# Designing an antibody against antibiotic biosynthesis monooxygenase

Target sequence: MKKLGLLITVKAKKEKGDDVKAFLSNAVNLAREEKETITWYSFQIDESTFGIFDTFEDESGREAHLNGKIAKELMENAPELLAEEPSIKKIDVMSSK

Starting antibody Fv, numbered sequentially along each chain: VH: EVQLLESGGGLVQPGGSLRLSCAASGFTFSRFAMSWVRQAPGKGLEWVSAIGSMGTEIYYADSVKGRFTISRDNSKNTLYLQMNSLRAEDTAVYYCAKGKNLRYKPDFWGQGTLVTVSS VL: DIQMTQSPSSLSASVGDRVTITCRASQSIGHDLNWYQQKPGKAPKLLIYAASLLESGVPSRFSGSGSGTDFTLTISSLQPEDFATYYCQQDETFPLTFGQGTKVEIK

Structure prediction before any mutation:
Amino acid sequence: MKKLGLLITVKAKKEKGDDVKAFLSNAVNLAREEKETITWYSFQIDESTFGIFDTFEDESGREAHLNGKIAKELMENAPELLAEEPSIKKIDVMSSK
Amino acid sequence: EVQLLESGGGLVQPGGSLRLSCAASGFTFSRFAMSWVRQAPGKGLEWVSAIGSMGTEIYYADSVKGRFTISRDNSKNTLYLQMNSLRAEDTAVYYCAKGKNLRYKPDFWGQGTLVTVSS
Amino acid sequence: DIQMTQSPSSLSASVGDRVTITCRASQSIGHDLNWYQQKPGKAPKLLIYAASLLESGVPSRFSGSGSGTDFTLTISSLQPEDFATYYCQQDETFPLTFGQGTKVEIK
Repeated sequence: MKKLGLLITVKAKKEKGDDVKAFLSNAVNLAREEKETITWYSFQIDESTFGIFDTFEDESGREAHLNGKIAKELMENAPELLAEEPSIKKIDVMSSK
Repeated sequence: EVQLLESGGGLVQPGGSLRLSCAASGFTFSRFAMSWVRQAPGKGLEWVSAIGSMGTEIYYADSVKGRFTISRDNSKNTLYLQMNSLRAEDTAVYYCAKGKNLRYKPDFWGQGTLVTVSS
Repeated sequence: DIQMTQSPSSLSASVGDRVTITCRASQSIGHDLNWYQQKPGKAPKLLIYAASLLESGVPSRFSGSGSGTDFTLTISSLQPEDFATYYCQQDETFPLTFGQGTKVEIK
């Protein structure tokens, strides 16, 4: 029953916030194609800080996501859009509804 | 085909300096974190330093902190290690290693370059 | 720092034997454990990542198991080309740390 998660946080370059927002808003289409990703959320914390929270049944699904199309496209766009490397935290989901 | 080629090793006296380079090809260098890992003759592997794909996250082992500087030039697909104030215990083969996407875990290693610190 | 302890430090085995190498972390690392093979004079090669996932191109006789603090690499039927030193390595937190190595010799 224990689910695994990822918390990914990104910092947009100055004046690139809207571009990062657009990228993450559209990334849900790729997430829907990921059969092993159970839930997927993108979010905005402030003008320049955004993130992704997603969940998986097991380590295999989480590793597949880290090597997947969203990760690839995020890193491809990072030099133009992001001020620094994405922060990635592995999560043990304690409870959910 | 992923390729990593280290260079810049050699014989140096204690207190001296060397700069190691690692030329990368066969993958999009700017998408991956990179590491230096060393192996003293007849000994095990010791992680030395890592750098994020954009060069803004940087980590060092305590044994080299303040003496070594990791850097990268994504326009040249090259990883560097500037080694200053070298000591005899820094003698090792130095490996360049590529991280997995969004991760620092080495998934491919170069063949290494030997650094010998001796009077 | 997370210290990684491998056991045994060396072993001798015959072709066809089942070989087991263990690795213990000084604190929980979840599944953040990798196994590397290093042949004499060569660079290390990734075999297993995330404790149990087989790297592409690695023979299926290699398998990994465990989580938390105790991990195992198994070679189900040892082959002549498996003569090497094996290292575990945690990537849960910096500094990244390796076990001291296990040398496997073919009788």

All structures and outcomes here are computed predictions, and real binding may differ.

## Candidate 1

Q: Heavy-chain S53 and M54 hold target E85 through backbone hydrogen bonds, heavy-chain N101 grazes target L66 and N67, and light-chain L53 meets target S60 and E63. What follows from heavy-chain S53->L/M54->R/N101->D with light-chain L53->H?

A: A much weaker binder is expected, with no reliable pose. Arginine may suit M54's partly hydrophobic site, beside target A78 and L82, poorly.

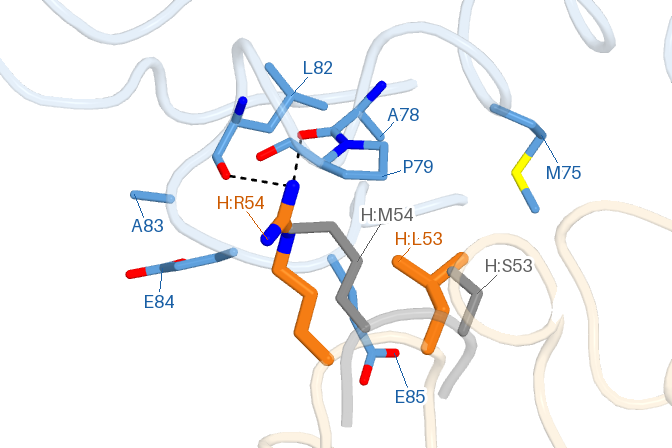
Heavy-chain M54->R/S53->L near target A78, L82 and E85, with old side chains gray, new ones orange and target residues blue. In every panel, a dashed line is a polar contact in that particular model; the discussion ignores those that don't recur across predictions.

## Candidate 2

Q: Heavy-chain R103 sits near positive target K90, and light-chain E92 has no steady partner. What about heavy-chain S53->G/M54->F/R103->L with light-chain E92->Y?

A: Predicted binding is about unchanged. Heavy-chain F54 keeps methionine's packing and L103 meets target L66 and I88, but lost backbone bonds to target E85 may offset this.

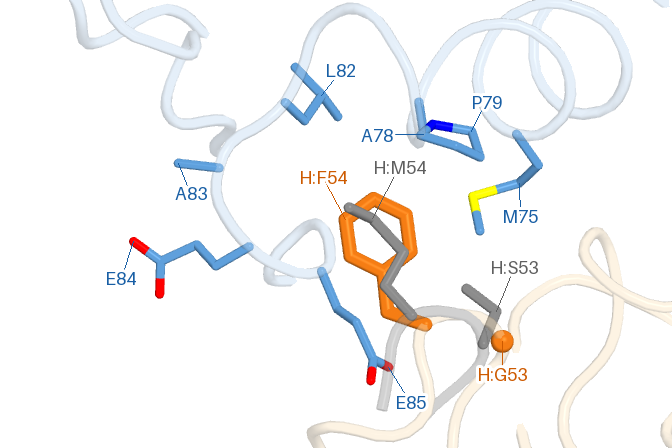
Heavy-chain M54->F/S53->G near target A78, L82 and E85.

## Candidate 3

Q: Heavy-chain E57 lies against target E85, acid beside acid, while heavy-chain N101 makes only glancing contact. How does heavy-chain E57->R/N101->L fare?

A: It is expected to be a much stronger binder and becomes the running best. R57 forms a salt bridge with target E84, and L101 packs against target A71, K72 and M75. Relieving repulsion and covering a hydrophobic patch probably both contribute.

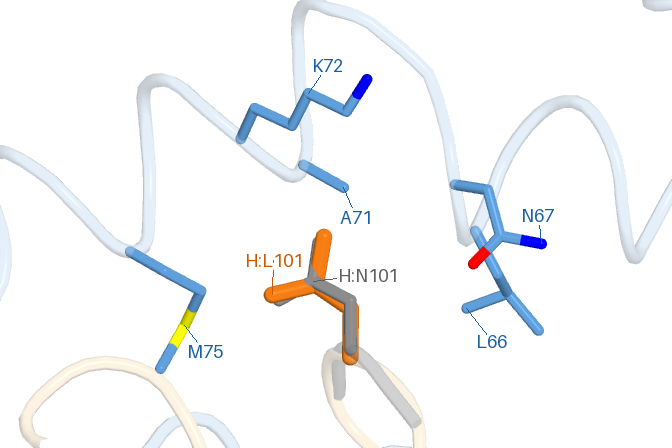
Heavy-chain N101->L near target A71, K72 and M75.

## Candidate 4

Q: Heavy-chain R31 pairs with target E76, heavy-chain M54 and T56 touch target E84 and E85, and light-chain G30 lacks a partner. What does heavy-chain R31->H/M54->L/T56->K with light-chain G30->N do?

A: The prediction is a stronger binder, so all four carry forward. Heavy-chain H31 gives up the salt bridge, but L54 also reaches target P79, and K56 adds positive charge by the two glutamates, which may help. Light-chain N30 grazes target D92.

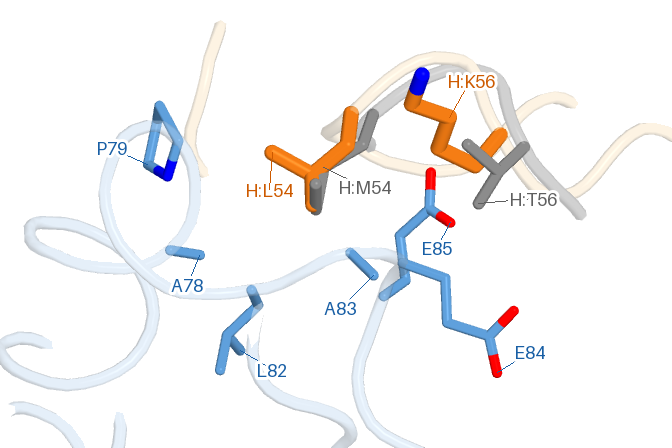
Heavy-chain M54->L/T56->K near target P79, E84 and E85.

## Candidate 5

Q: Heavy-chain K56 and R57 face the target's glutamate pair, L101 covers target M75, and R103 now pairs with target E63. What happens with heavy-chain K56->T/R57->E/L101->N/R103->L?

A: Expect a weaker binder. Salt bridges to target E84 and E63 vanish, and N101 shifts to target L66 and N67. Restoring acid beside acid likely adds to the cost.

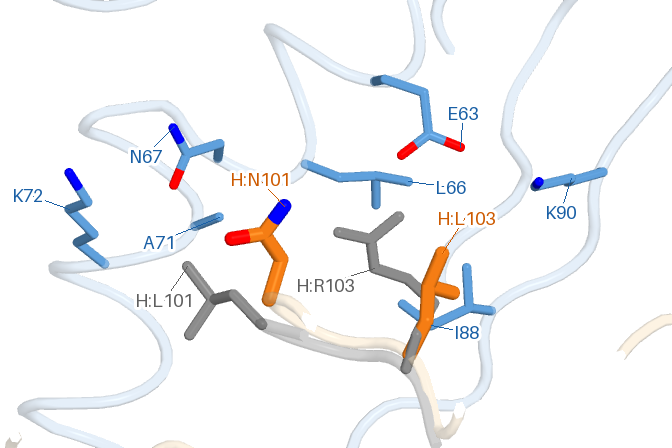
Heavy-chain L101->N/R103->L near target E63, L66 and A71.

## Candidate 6

Q: Heavy-chain G52 skims target E85, and light-chain D32 forms a salt bridge with target K90. How does heavy-chain G52->R with light-chain D32->N compare?

A: It is expected to be a far weaker binder and has no dependable pose. Arginine may not fit in glycine's space, and neutral asparagine cannot form the salt bridge.

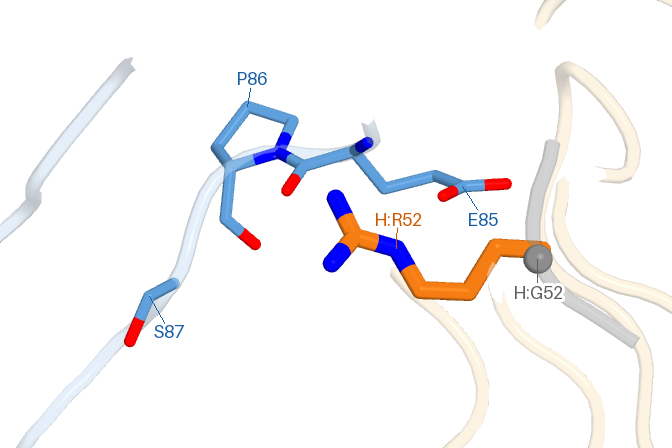
Heavy-chain G52->R, laid onto the earlier design's pose, near target E85, P86 and S87.

## Candidate 7

Q: Heavy-chain K100 brushes target E63, which heavy-chain R103 and light-chain L53 also contact. What comes of heavy-chain G52->R/K100->R/R103->L with light-chain L53->S?

A: A much weaker binder is predicted, again without a trustworthy pose. The repeated G52->R is a suspect, though lost contacts around target E63 could also matter.

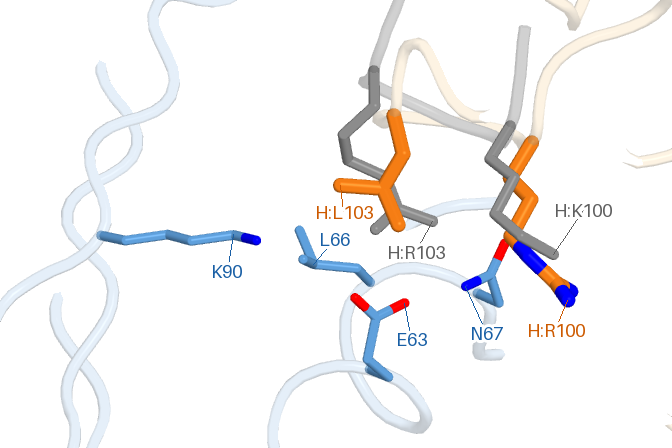
Heavy-chain R103->L/K100->R near target E63, L66 and N67.

## Candidate 8

Q: Heavy-chain K105 lies near the like charge of target K90, and light-chain H31 just reaches target E59. What about heavy-chain K105->F with light-chain H31->S?

A: This is expected to be a stronger binder, and it becomes the running best. Light-chain S31 hydrogen-bonds to target E59, R62 and K90. Heavy-chain F105 makes no steady contact, so any benefit there may come from removing repulsion.

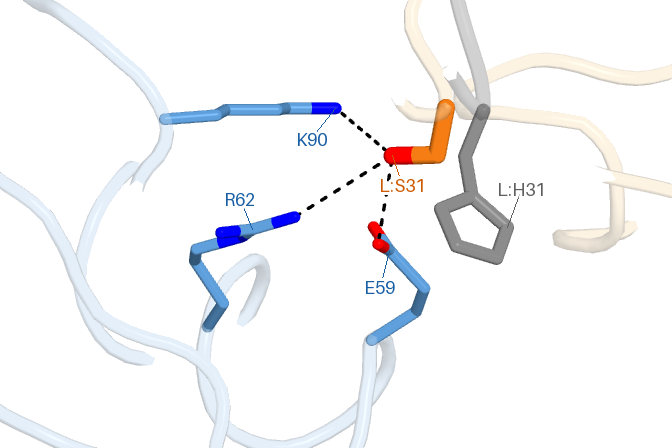
Light-chain H31->S near target E59, R62 and K90.

## Candidate 9

Q: Heavy-chain L101 rests on target A71, K72 and M75, while light-chain S52 grazes target E59. Does heavy-chain L101->M with light-chain S52->G change things?

A: Predicted strength stays similar, and the running best stands. Heavy-chain M101 retains target K72 and M75, apparently enough for this patch, while light-chain G52 has no lasting contact.

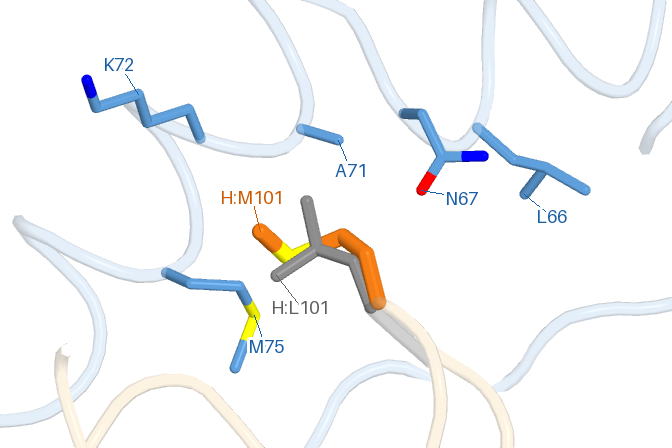
Heavy-chain L101->M near target A71, K72 and M75.

## Candidate 10

Q: Heavy-chain G52 lies just beside target E85, and L101 spans three target helix residues. How does heavy-chain G52->A/L101->V do?

A: A far weaker binder is expected. A52 presses on target E85, whose bond to the heavy-chain S53 backbone disappears, and V101 reaches only target A71. Alanine may crowd the loop, and valine may be too short.

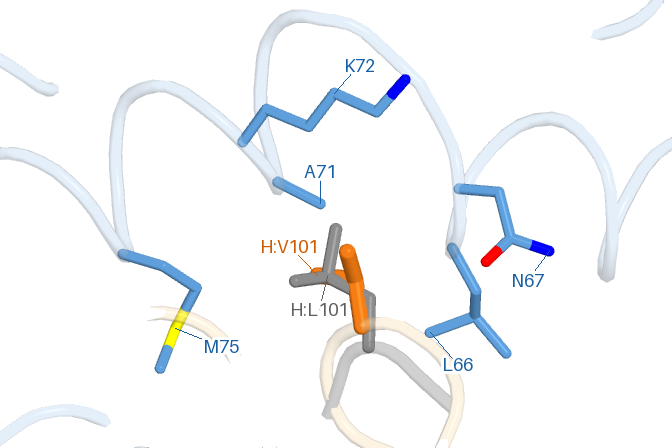
Heavy-chain L101->V near target A71, K72 and M75.

## Candidate 11

Q: Heavy-chain S53 bonds to target E85 through its backbone, and light-chain Y49 leans on target E63. What follows from heavy-chain S53->P with light-chain Y49->F?

A: It should bind about as well as the running best, by prediction. Proline cannot donate that bond but packs against target M75 and E85, perhaps compensating. Phenylalanine keeps tyrosine's contact.

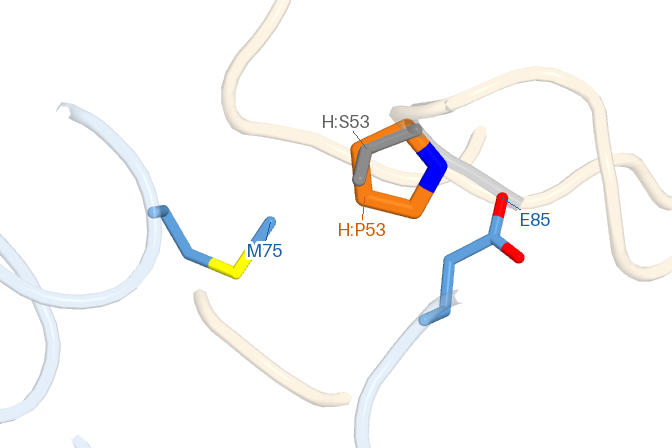
Heavy-chain S53->P near target M75 and E85.

## Candidate 12

Q: With heavy-chain G52 next to target E85 and light-chain Y49 against target E63, what does heavy-chain G52->M with light-chain Y49->W bring?

A: The expected result is a much weaker binder, although light-chain W49 gains a hydrogen bond to target E63. Heavy-chain M52 meets target E85 and the heavy-chain S53 backbone bond is lost, again suggesting crowding.

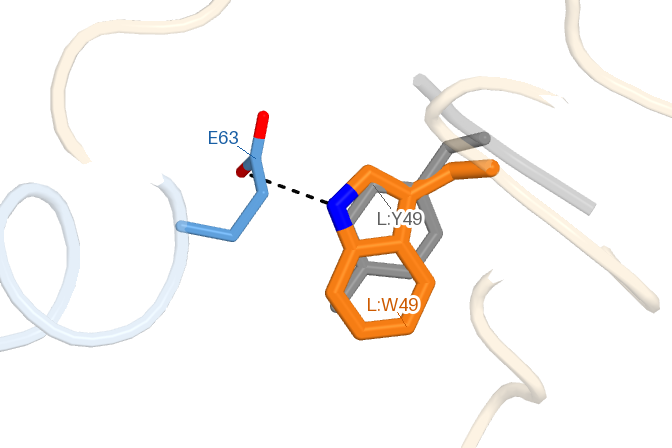
Light-chain Y49->W beside target E63.

## Candidate 13

Q: The heavy-chain G55 backbone bonds to target E85, and light-chain N30 skims target R62, K90 and D92. How does heavy-chain G55->N with light-chain N30->Q fare?

A: No real change is predicted. Heavy-chain N55 preserves the bond. Light-chain Q30 bonds to the target K90 backbone while light-chain S31 loses its bond to that residue, possibly an even trade.

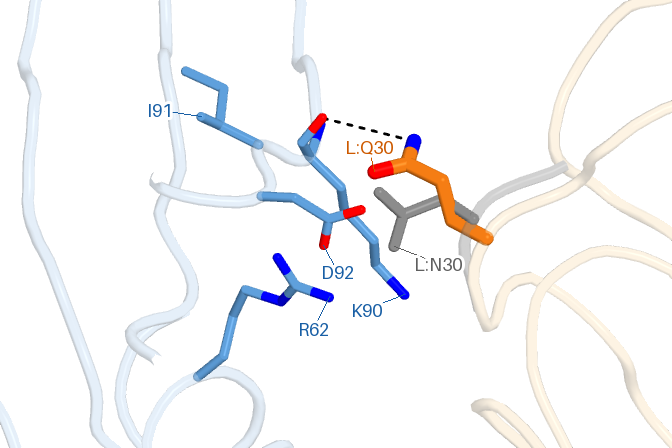
Light-chain N30->Q near target R62, K90 and D92.

## Candidate 14

Q: Heavy-chain R57 pairs with target E84, and light-chain E92 hardly reaches target K89. What about heavy-chain R57->L with light-chain E92->D?

A: An equally strong binder is expected, roughly, so neither is kept. Heavy-chain L57 loses the salt bridge but retains packing and its backbone bond, while light-chain D92 pairs with target K89. Either the bridges balance or arginine's charge is dispensable.

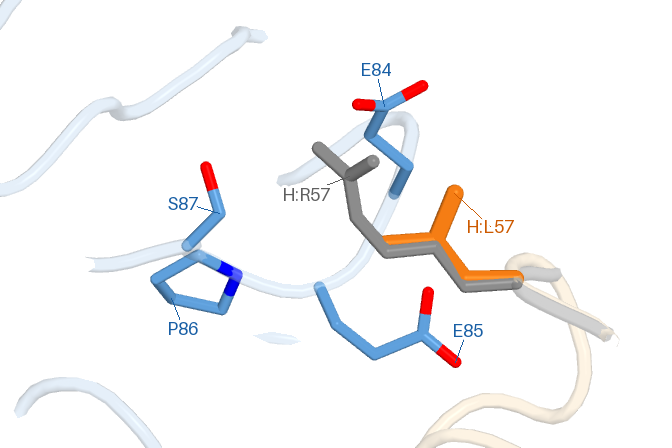
Heavy-chain R57->L near target E84 and E85.

## Candidate 15

Q: Heavy-chain G52 borders target E85, and L54 nestles against target A78, P79, E84 and E85. What happens with heavy-chain G52->N/L54->Y?

A: It is expected to be a much weaker binder, with no convincing pose. Since phenylalanine was tolerated at 54, losing G52 seems the likelier cause.

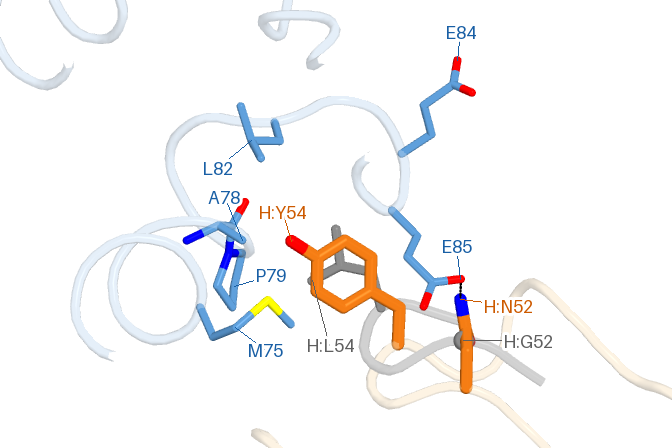
Heavy-chain L54->Y/G52->N near target A78, P79 and E85.

## Candidate 16

Q: Heavy-chain R57 and R103 form salt bridges with target E84 and E63, respectively. What does heavy-chain R57->D/R103->D do?

A: The prediction is a far weaker binder. Both bridges go, D57 loses its backbone bond to target E85, and D103 sits near target E63. Acids facing acids probably repel.

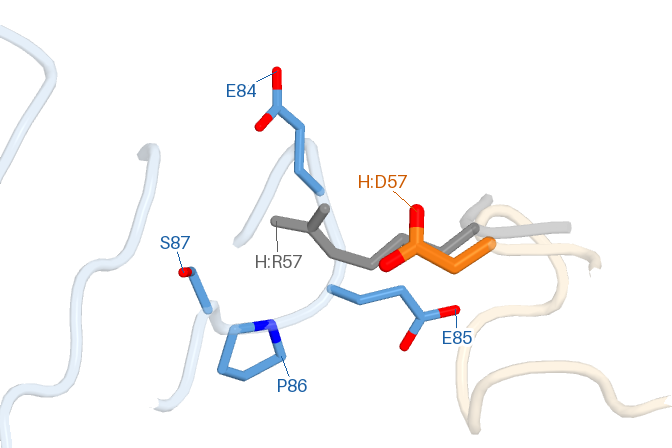
Heavy-chain R57->D near target E84 and E85.

## Candidate 17

Q: Heavy-chain L54 covers target A78 and P79, and light-chain S52 lightly touches target E59. How does heavy-chain L54->K with light-chain S52->N compare?

A: A much weaker binder is expected, and no pose is reliable. As with arginine earlier, a charge at heavy-chain 54 may suit the nonpolar contacts poorly despite the nearby glutamates.

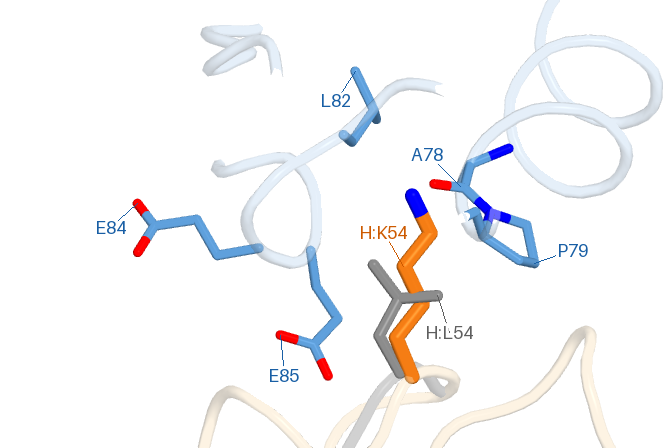
Heavy-chain L54->K, laid onto the earlier design's pose, near target A78, P79 and E85.

## What the predictions favor

Candidate 8 is the overall best, expected to be a much stronger binder than the start. It carries heavy-chain R31->H/M54->L/T56->K/E57->R/N101->L/K105->F and light-chain G30->N/H31->S.

Final sequence: VH: EVQLLESGGGLVQPGGSLRLSCAASGFTFSHFAMSWVRQAPGKGLEWVSAIGSLGKRIYYADSVKGRFTISRDNSKNTLYLQMNSLRAEDTAVYYCAKGKLLRYFPDFWGQGTLVTVSS VL: DIQMTQSPSSLSASVGDRVTITCRASQSINSDLNWYQQKPGKAPKLLIYAASLLESGVPSRFSGSGSGTDFTLTISSLQPEDFATYYCQQDETFPLTFGQGTKVEIK

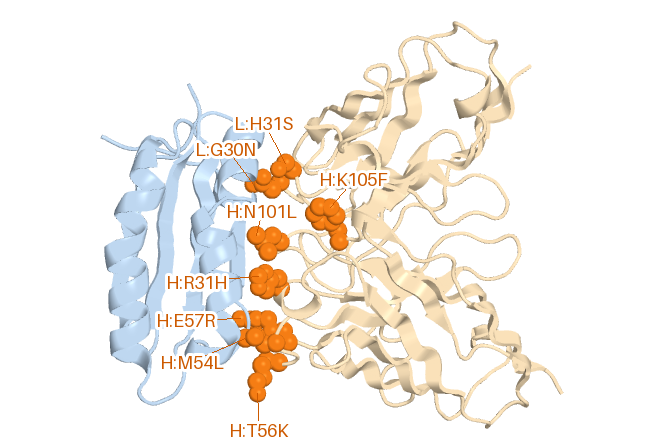
The final complex, with the target pale blue, the binder pale orange and side chains that differ from the start as orange spheres.

Mutations always came in groups, so individual roles are inferred. The predictions favor a heavy-chain 53–57 loop that holds target E85 with backbone hydrogen bonds, with glycine at 52, a hydrophobic residue such as leucine at 54, lysine at 56, and arginine or leucine at 57. On the target's helices, they favor heavy-chain leucine or methionine at 101 against target K72 and M75, with heavy-chain L102 and R103 covering target L66 and I88, and R103 pairing with target E63. In the light chain, small polar S31 and acidic D32 suit the area around target K90.

The changes to avoid are all in the heavy chain: any side chain at 52, a positive charge at 54, acids at 57 or 103, and probably short or polar residues at 101.